Engineer: The target is a YCII-related domain-containing protein from Acidimicrobiaceae: MRVIVHLTPGPNWIDGKSVYEQGEPMEAHLASMRRHYDEGSLLLGGPYEGHNGGIAVLEVNDLRHAAIIMNEDPGVVAGVLVYELRQHVSIFDAFAGVRTDVNVAQLHTATGDL

The starting antibody Fv is: VH: DVQLQESGPSLVKPSQTLSLTCSVTGDLFSKLAWSWIRKFPGNRLEYMGYVSIGEKTFYNPSLKSRISITRDTSKNQYYLDLNSVTTEDTATYYCANWQLDYWGQGTLVTVSA VL: DIVLTQSPATLSVTPGNSVSLSCRASQSVDIQLHWYQQKSHESPRLLIKAMAILESGIPSRFSGSGSGTDFTLSINSVETEDFGMYFCQQSRRRIFTFGGGTKLEIK

Backbone model:
Amino acid sequence: MRVIVHLTPGPNWIDGKSVYEQGEPMEAHLASMRRHYDEGSLLLGGPYEGHNGGIAVLEVNDLRHAAIIMNEDPGVVAGVLVYELRQHVSIFDAFAGVRTDVNVAQLHTATGDL
Amino acid sequence: DVQLQESGPSLVKPSQTLSLTCSVTGDLFSKLAWSWIRKFPGNRLEYMGYVSIGEKTFYNPSLKSRISITRDTSKNQYYLDLNSVTTEDTATYYCANWQLDYWGQGTLVTVSA
Amino acid sequence: DIVLTQSPATLSVTPGNSVSLSCRASQSVDIQLHWYQQKSHESPRLLIKAMAILESGIPSRFSGSGSGTDFTLSINSVETEDFGMYFCQQSRRRIFTFGGGTKLEIK
């Protein structure tokens, strides 16, 4: 299961300072993200250029696994970051090296959201 | 561990300011953001707002011009001021951390002539 | 504001039976839906955080499920200590909101 996580400043974010200037909670967040990357649960992550916040793309077993990762995150625990997440269906996925042949009609009937 | 305790008057007259104090024990006060929540008669809960470690505030828009939340790290205390109260502000007031996993015991405040 | 609608308002159950409590959000809260128990004269107690994470010290007969707009708190084999009010709360938006509650009472 692929999950897209959007991270934005929380209540304890230091206004007027960059992501690199948020101190120990952000350093601990980066260390936690590195562990998930090394374990294979984080496919892609990093801050936005020119904006506060960042994205993480998770590969997890289920939404419970995603919830554990995000609620244990030191940046989230400290209130420096907040998150939004969505389960993702990757129709186009150049990282996998495999082209999908799912068509719009199949997605329309399966999800009802297309 | 952290413990929270609300204190202040139990009775406030209409048009006055309701002022409450939350005292926080333990070593987490300086590391967390802190909230006020109230429970009306009839079991309706309302999130009122928070104050961050950097003294940034967020207030529920329903209370925006009437509410002030402040903190004093030297005393491990944070405060609620609610101006121009009416009988509709009668509720049990709770302090809690921003994430709402630590709650005080609550204090009933009655607004009555 | 995200409106949380809990149903039923009151649920009568005989101890030993299992129940499910519903919380529906007016818009998606992804997994950021939490469940609280409140007994008479007590403060709210966090049971389930982030859809399904059981808080430390909460009995394993409690479980949470759902995502997006549709969430369920399940209590397997209700015990007498479980009677009281249950609230859901969302943290997806900066203005946290609570459901109106479900009263769990003895049948």
């Amino acid at each position: 299961m692929r999950v897209i996580v959007h991270l934005t400043p929380g209540p304890n974010w230091i206004d007027g300072k960059s992501v690199y200037e948020q101190g120990e909670p952000m350093e601990a967040h980066l260390a936690s993200m590195r562990r998930h990357y090394d374990e294979g649960s984080l496919l892609l992550g990093g801050p936005y250029e020119g904006h506060n916040g960042g994205i993480a793309v998770l590969e997890v077993n289920d939404l419970r696994h995603a919830a554990i990762i995000m609620n244990e995150d030191p940046g989230v625990v400290a209130g420096v970051l907040v998150y939004e997440l969505r389960q993702h269906v990757s129709i186009f996925d150049a990282f996998a090296g495999v082209r999908t042949d799912v068509n719009v009609a199949q997605l329309h009937t399966a999800t009802g959201d297309l | 561990d952290v413990q929270l305790q609300e204190s202040g008057p139990s009775l406030v007259k209409p048009s006055q300011t309701l002022s409450l104090t939350c005292s926080v024990t333990g070593d987490l006060f300086s590391k967390l953001a802190w909230s006020w929540i109230r429970k009306f008669p009839g079991n309706r809960l309302e999130y009122m707002g928070y104050v961050s470690i950097g003294e940034k505030t967020f207030y529920n828009p329903s209370l925006k011009s009437r509410i002030s939340i402040t903190r004093d790290t030297s005393k491990n205390q944070y405060y609620l001021d609610l101006n121009s109260v009416t009988t509709e502000d009668t509720a049990t007031y709770y302090c809690a951390n921003w994430q709402l996993d630590y709650w005080g015991q609550g204090t009933l405040v009655t607004v009555s002539a | 504001d995200i409106v949380l609608t809990q149903s039923p308002a009151t649920l009568s159950v005989t101890p030993g039976n299992s129940v499910s409590l519903s919380c529906r959000a007016s818009q998606s809260v992804d997994i950021q839906l939490h469940w609280y128990q409140q007994k008479s004269h007590e403060s709210p107690r966090l049971l389930i955080k982030a859809m399904a994470i059981l808080e430390s010290g909460i009995p394993s007969r409690f479980s949470g499920s759902g995502s997006g707009t549709d969430f369920t708190l399940s209590i397997n084999s209700v015990e007498t200590e479980d009677f009281g009010m249950y609230f859901c709360q969302q943290s997806r938006r900066r203005i946290f909101t609570f459901g109106g509650g479900t009263k769990l009472e003895i049948k």

Where do they meet?

Analyst: The heavy chain covers the target's Pro11–Asp15 loop and the stretch from Val76 to Val82. The light chain lies against its Leu63–Asn71 helix and Tyr83–Leu85 strand. Numbering is sequential along each chain; antibody residues are marked heavy or light, and all others are the target's. Every structure and outcome here is computed, not measured.

Engineer: What does heavy L32R/light I53Q do?

Analyst: It is expected to reduce affinity sharply, and no reliable pose emerges. Heavy Leu32 only grazes Asn12 and Val77, but light Ile53 in CDR-L2 rests on Ala67, Ile68 and Asn71. Polar glutamine may suit that largely hydrophobic surface poorly.

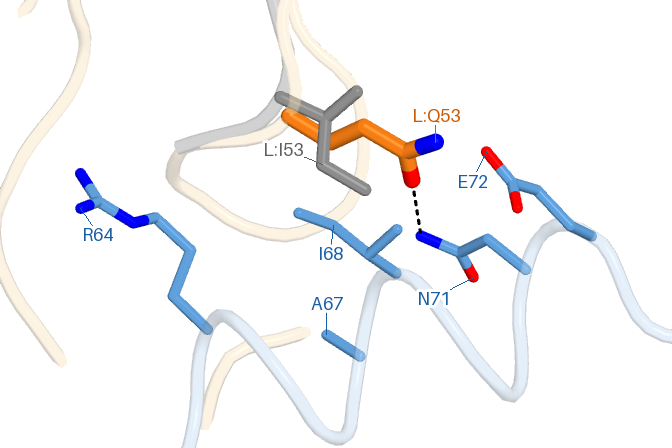
Light I53Q beside target Ala67, Ile68 and Asn71, with the old side chain gray, the new one orange and target residues blue. Throughout, dashed lines are the polar contacts of just the one model drawn; some don't hold up in repeat predictions, and the text doesn't count them.

Engineer: And heavy K56R/light K49Q?

Analyst: Expect a large loss of affinity, with the placement uncertain. Heavy Lys56 in CDR-H2 forms a salt bridge with Asp15 and a hydrogen bond to Trp13's backbone; arginine keeps the charge but may not fit that geometry. Framework light Lys49 merely brushes Asn71.

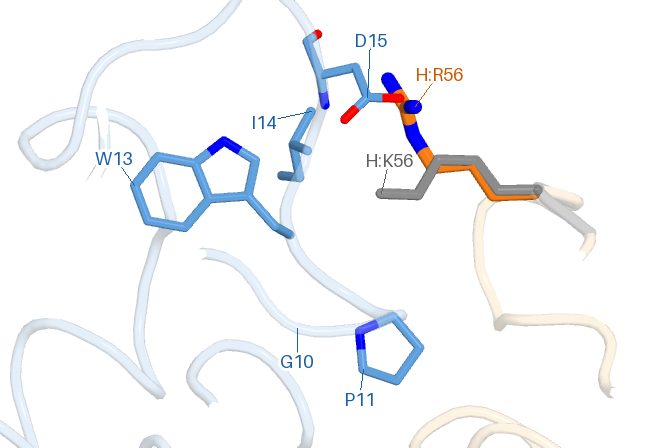
Heavy K56R, overlaid on the earlier pose, near target Trp13 and Asp15.

Engineer: What about heavy Y50F/light D30S?

Analyst: Expected affinity falls steeply, leaving no dependable complex. Heavy Tyr50 lies against Pro11, and light Asp30 in CDR-L1 hydrogen-bonds to Leu85's backbone. The missing hydroxyl or serine's shorter reach could be responsible.

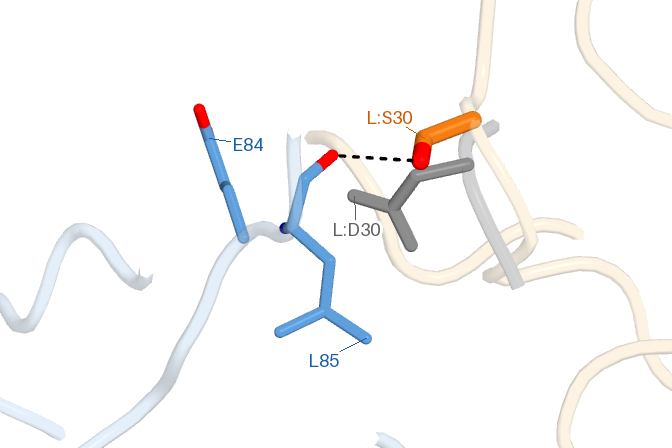
Light D30S near target Glu84 and Leu85.

Engineer: Heavy K31N/light I31T?

Analyst: This variant is expected to reduce affinity greatly, and its pose is unresolved. Heavy Lys31 hardly meets Asn12 and Ala78, whereas light Ile31 nestles among Leu63, Ala67, Tyr83 and Leu85. Threonine's hydroxyl may be costly to bury there.

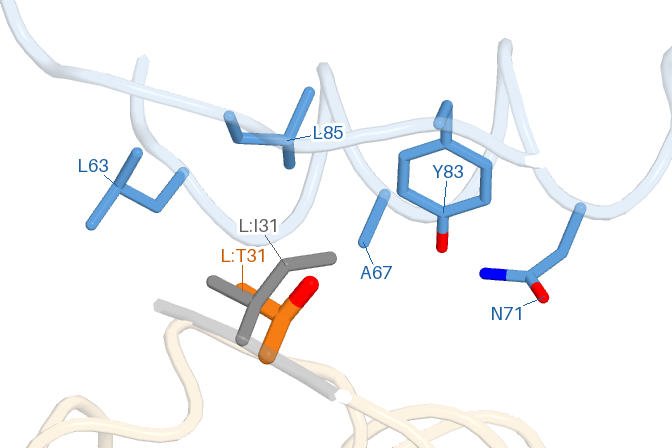
Light I31T among target Leu63, Ala67, Tyr83 and Leu85.

Engineer: How does heavy L32W/light I53V fare?

Analyst: A large drop in affinity is expected, with no trustworthy pose. Valine may cover less of Ala67 and Ile68 than light Ile53 does, or tryptophan may crowd CDR-H1.

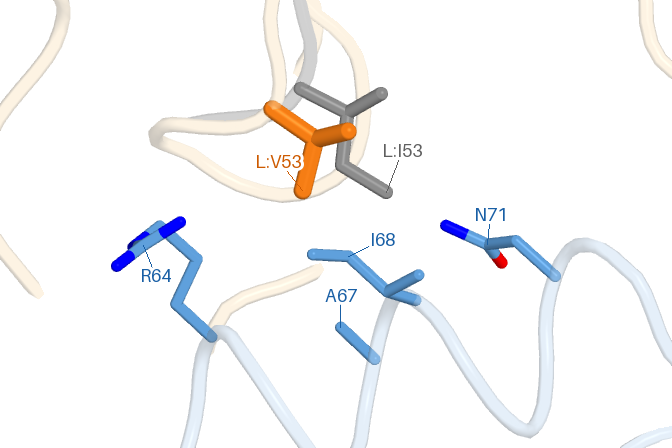
Light I53V facing target Ala67, Ile68 and Asn71.

Engineer: And light I31D/A52L?

Analyst: Together they are expected to reduce affinity severely, and the binding mode becomes unclear. Aspartate brings charge to light Ile31's hydrophobic patch. Leucine adds bulk where light Ala52's backbone sits close enough to hydrogen-bond with Arg64. Either could disrupt the fit.

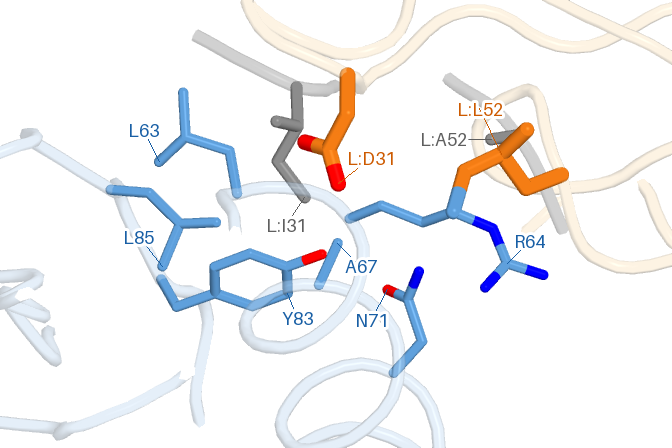
Light I31D/A52L near target Leu63, Arg64, Tyr83 and Leu85.

Engineer: What happens with light M51E/I53L?

Analyst: Expected affinity is far lower, without a credible pose. Light Met51 leans on Leu63, an unlikely partner for glutamate. Leucine keeps light position 53 hydrophobic, but its different branching may not match the helix.

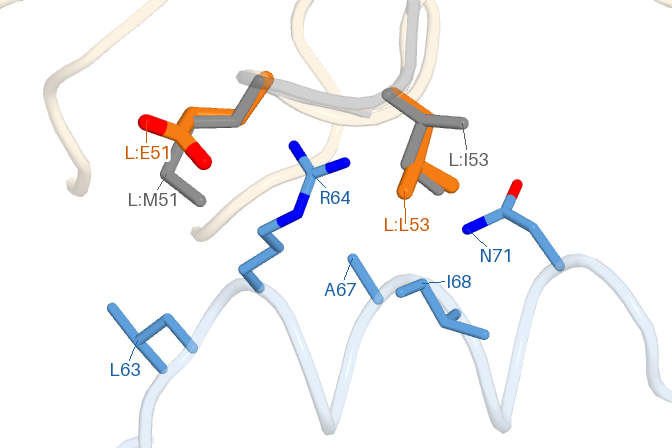
Light M51E/I53L, overlaid on the earlier pose, along target Leu63, Ala67 and Ile68.

Engineer: Heavy K31I/A33K?

Analyst: These replacements are expected to reduce affinity heavily, and no firm placement results. Little heavy Ala33 sits directly on Pro11, probably leaving no room for a long, charged lysine. Heavy position 31 also loses its charge, which may contribute.

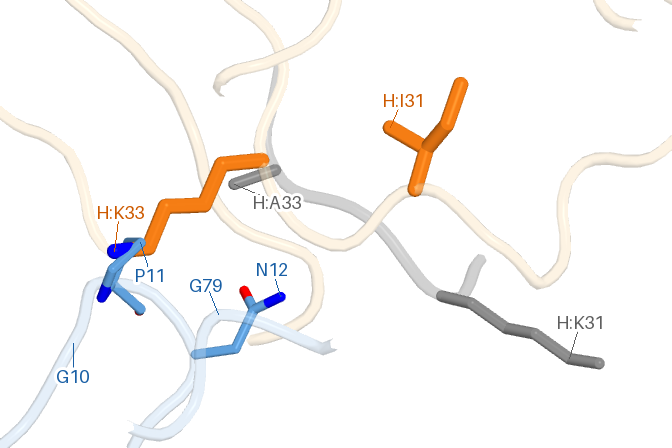
Heavy K31I/A33K, overlaid on the earlier pose, near target Pro11 and Asn12.

Engineer: What about heavy A33P/light D30N?

Analyst: The pair is expected to enhance affinity and becomes the running best. Heavy Pro33 retains the Pro11 contact and adds Asn12. Light Asn30 keeps the hydrogen bond to Leu85's backbone and now rests against Glu84, perhaps because their charges no longer repel.

Heavy Leu32 also settles onto Ala78, while heavy Ser52 loses its hold on Pro11 and light Ile31 leaves Leu63. Neither replacement can take sole credit.

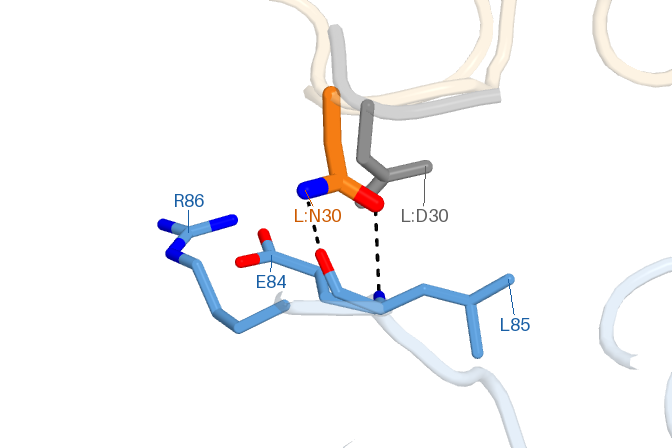
Light D30N beside target Glu84, Leu85 and Arg86.

Engineer: On that background, heavy L32I/Y50Q?

Analyst: It is expected to reduce affinity. The new side chains still touch Ala78 and Pro11, respectively, and heavy Ser52 and heavy Trp98 gain hydrogen bonds to the target's backbone. However, heavy Gln99 loses its bond to Val76, and light-chain packing on Leu63 and Glu84 disappears. Glutamine may support Pro11 less well than an aromatic ring.

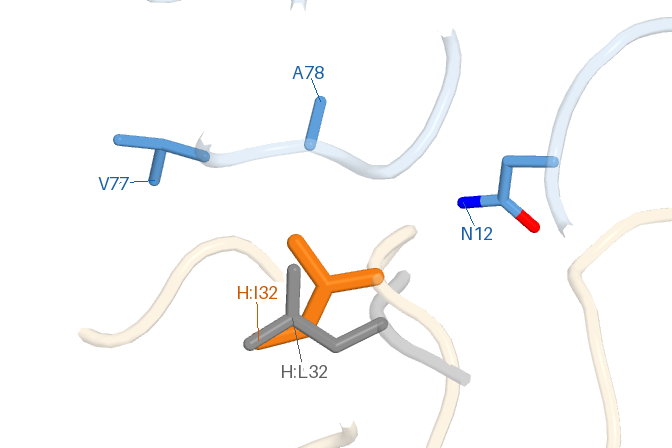
Heavy L32I near target Asn12, Val77 and Ala78.

Engineer: And heavy Y50N/light R92K?

Analyst: Expect much lower affinity and an indeterminate pose. Asparagine removes the ring against Pro11. Light Arg92 in CDR-L3 pairs with Glu84, which lysine could in principle also do, so the lost ring seems the likelier cause.

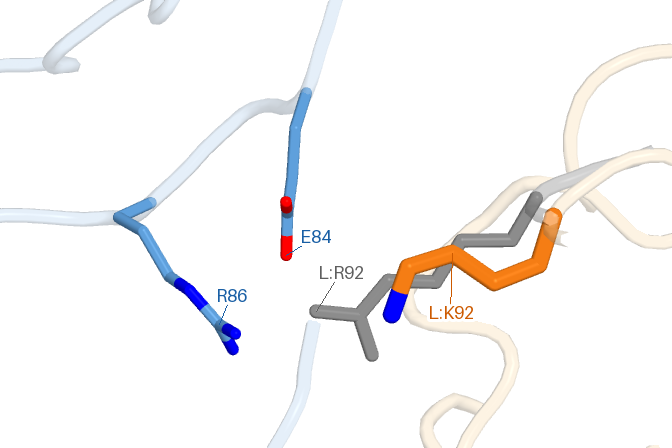
Light R92K near target Glu84 and Arg86.

Engineer: Heavy Y50S/S52R?

Analyst: The expected reduction in affinity is large, with no convincing complex. That same ring goes, and a bulky arginine replaces heavy Ser52, which only skims Pro11 and Asn12. A gap beside a crowded spot could explain it.

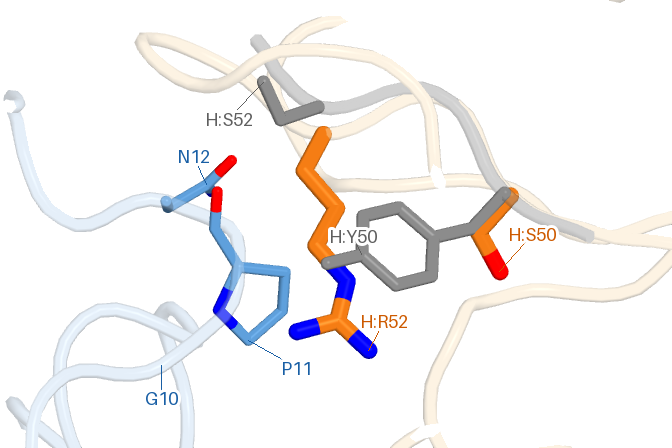
Heavy Y50S/S52R, overlaid on the earlier pose, near target Pro11 and Asn12.

Engineer: How about light N30Q/K49L?

Analyst: This is expected to reduce affinity substantially, leaving the pose in doubt. Glutamine's extra carbon may misplace the amide that light Asn30 offers Leu85's backbone. Light Lys49 scarcely reaches Asn71, though it could matter within the antibody.

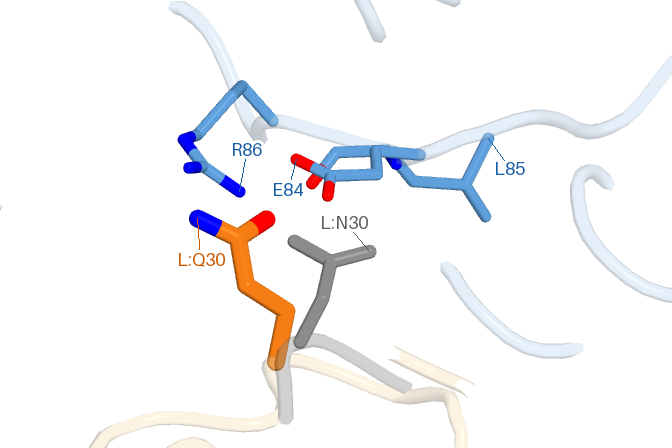
Light N30Q, overlaid on the earlier pose, beside target Glu84 and Leu85.

Engineer: What does heavy I53L/light R92L do?

Analyst: Expected affinity is about unchanged, so the running best stays. Heavy Leu53 keeps the backbone hydrogen bond to Asn12 but loses the packing, while heavy Ser52 regains Pro11. Light Leu92 still lies against Glu84, without the salt bridge. Removing a positive charge near Arg86 may offset that loss.

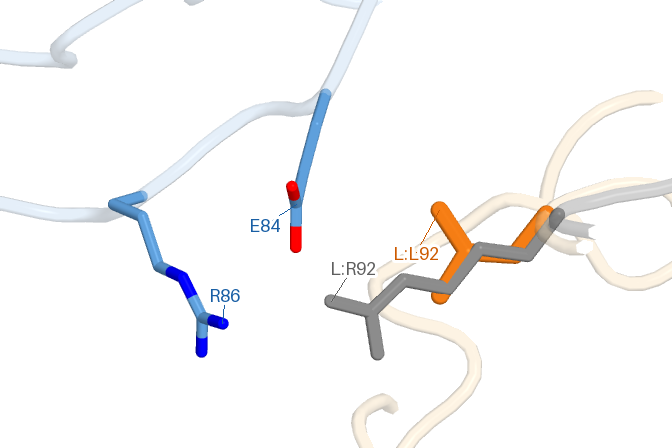
Light R92L beside target Glu84 and Arg86.

Engineer: And heavy Y50F/light M51L?

Analyst: A reduction in affinity is expected. Heavy Phe50 still covers Pro11, but light Leu51 loses methionine's contact with Leu63, perhaps for lack of reach. Light Asn30 also slips off Glu84, and heavy Lys56 drops a hydrogen bond to Pro11's backbone.

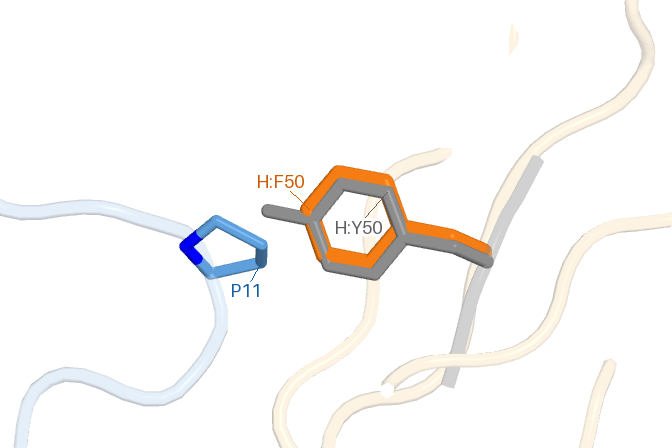
Heavy Y50F against target Pro11.

Engineer: Heavy K56R/light N30T?

Analyst: It is expected to reduce affinity drastically, and the pose cannot be trusted. Heavy Lys56 ties together Asp15 and the backbones of Pro11 and Trp13, while light Asn30 bonds to Leu85. Arginine and threonine may each miss those partners; K56R again comes with a second replacement, so its share is uncertain.

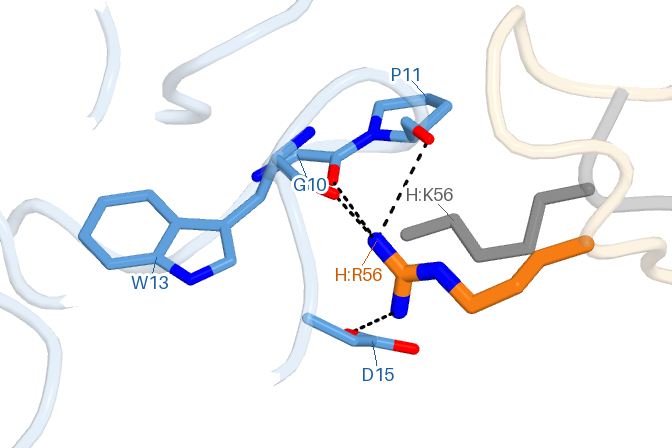
Heavy K56R near target Pro11, Trp13 and Asp15.

Engineer: What about heavy I53V/Q99R?

Analyst: This variant is expected to enhance affinity and takes over as the running best. Heavy Val53 preserves both the bond and the packing with Asn12. In CDR-H3, heavy Gln99 bonds to Val76's backbone, whereas heavy Arg99 reaches Asn71's side chain and backbone and lies along Val77.

Arginine's length and multiple hydrogen-bond donors plausibly help, though valine may contribute. The gain comes despite heavy Lys56 losing its Pro11 bond and light Met51 leaving Leu63.

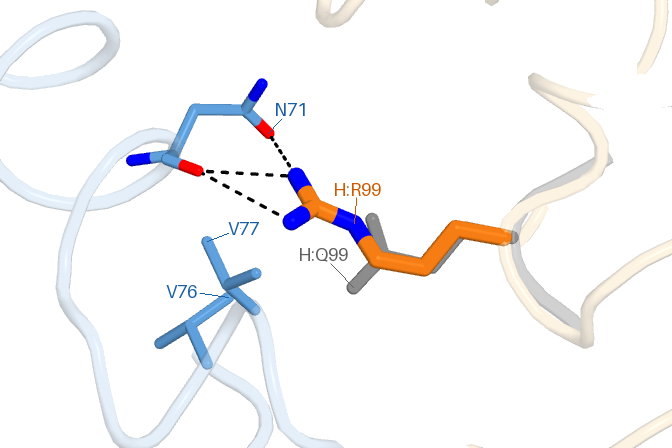
Heavy Q99R near target Asn71, Val76 and Val77.

Engineer: From there, light I31V/R92F?

Analyst: Enhanced affinity is expected, making this the running best. Light Val31 holds Tyr83 and Leu85 but gives up Leu63, which its predecessor touches in the previous design. Light Phe92 trades the Glu84 salt bridge for packing and removes the like charge near Arg86.

Light Asn30 and light Gln32 gain packing on Leu85 and Tyr83, and heavy Arg99 adds a bond to Val76's backbone, although heavy Ser52 leaves Asn12. A snugger fit along the strand may explain the result, but the two replacements cannot be separated.

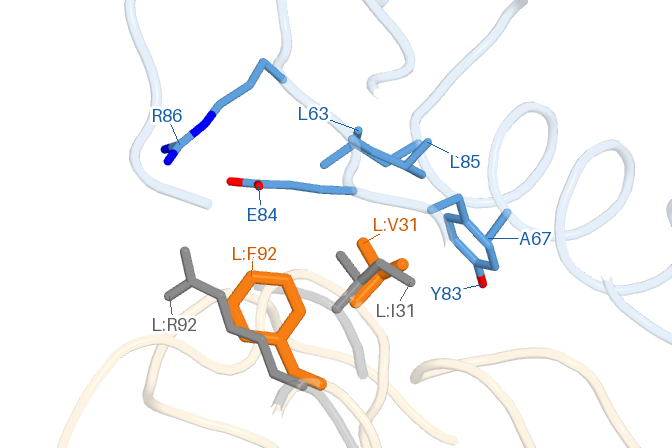
Light I31V/R92F near target Tyr83, Glu84, Leu85 and Arg86.

Engineer: Which design is best overall?

Analyst: That last one, carrying heavy A33P/I53V/Q99R and light D30N/I31V/R92F. Its interface is confidently modelled, and it is expected to enhance affinity greatly over the start.

Its sequence is: VH: DVQLQESGPSLVKPSQTLSLTCSVTGDLFSKLPWSWIRKFPGNRLEYMGYVSVGEKTFYNPSLKSRISITRDTSKNQYYLDLNSVTTEDTATYYCANWRLDYWGQGTLVTVSA VL: DIVLTQSPATLSVTPGNSVSLSCRASQSVNVQLHWYQQKSHESPRLLIKAMAILESGIPSRFSGSGSGTDFTLSINSVETEDFGMYFCQQSFRRIFTFGGGTKLEIK

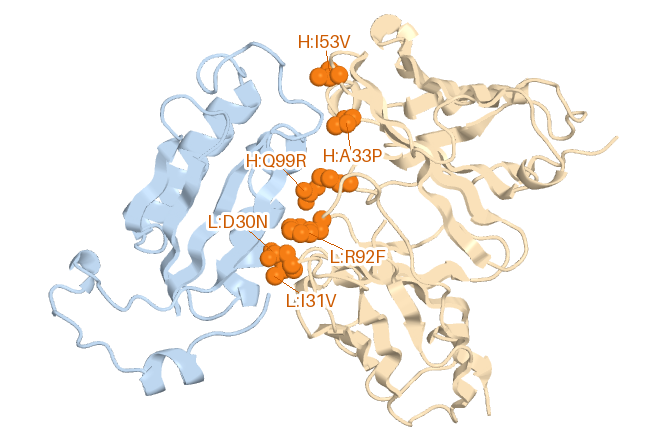
The final complex, with the target pale blue, the antibody pale orange and side chains that differ from the start as orange spheres.

Engineer: So what does this target want from a binder?

Analyst: Around Pro11 and Asn12, the predictions favor compact heavy Pro33 and heavy Val53 alongside aromatic heavy Tyr50 and heavy Trp98. They retain heavy Lys56 for Asp15 and heavy Lys31, which pairs with Glu24 in the final model. Heavy position 99 suits a long hydrogen-bond donor that reaches Asn71 and Val76.

Along the strand, they favor a short neutral amide at light 30, a small branched hydrophobe at light 31, light Gln32 bonding to Tyr83's backbone, and an aromatic ring at light 92, where a salt bridge appears dispensable. Against the helix, they keep nonpolar light Met51, light Ala52 and light Ile53.

Since every replacement comes paired, the warnings are inferences. The predictions argue against polar or charged groups on the hydrophobic patches, long charged side chains crowding Pro11, and loss of the ring at heavy 50. Even conservative swaps at heavy Lys56, light Met51 and light Ile53 appear only in variants with lower expected affinity.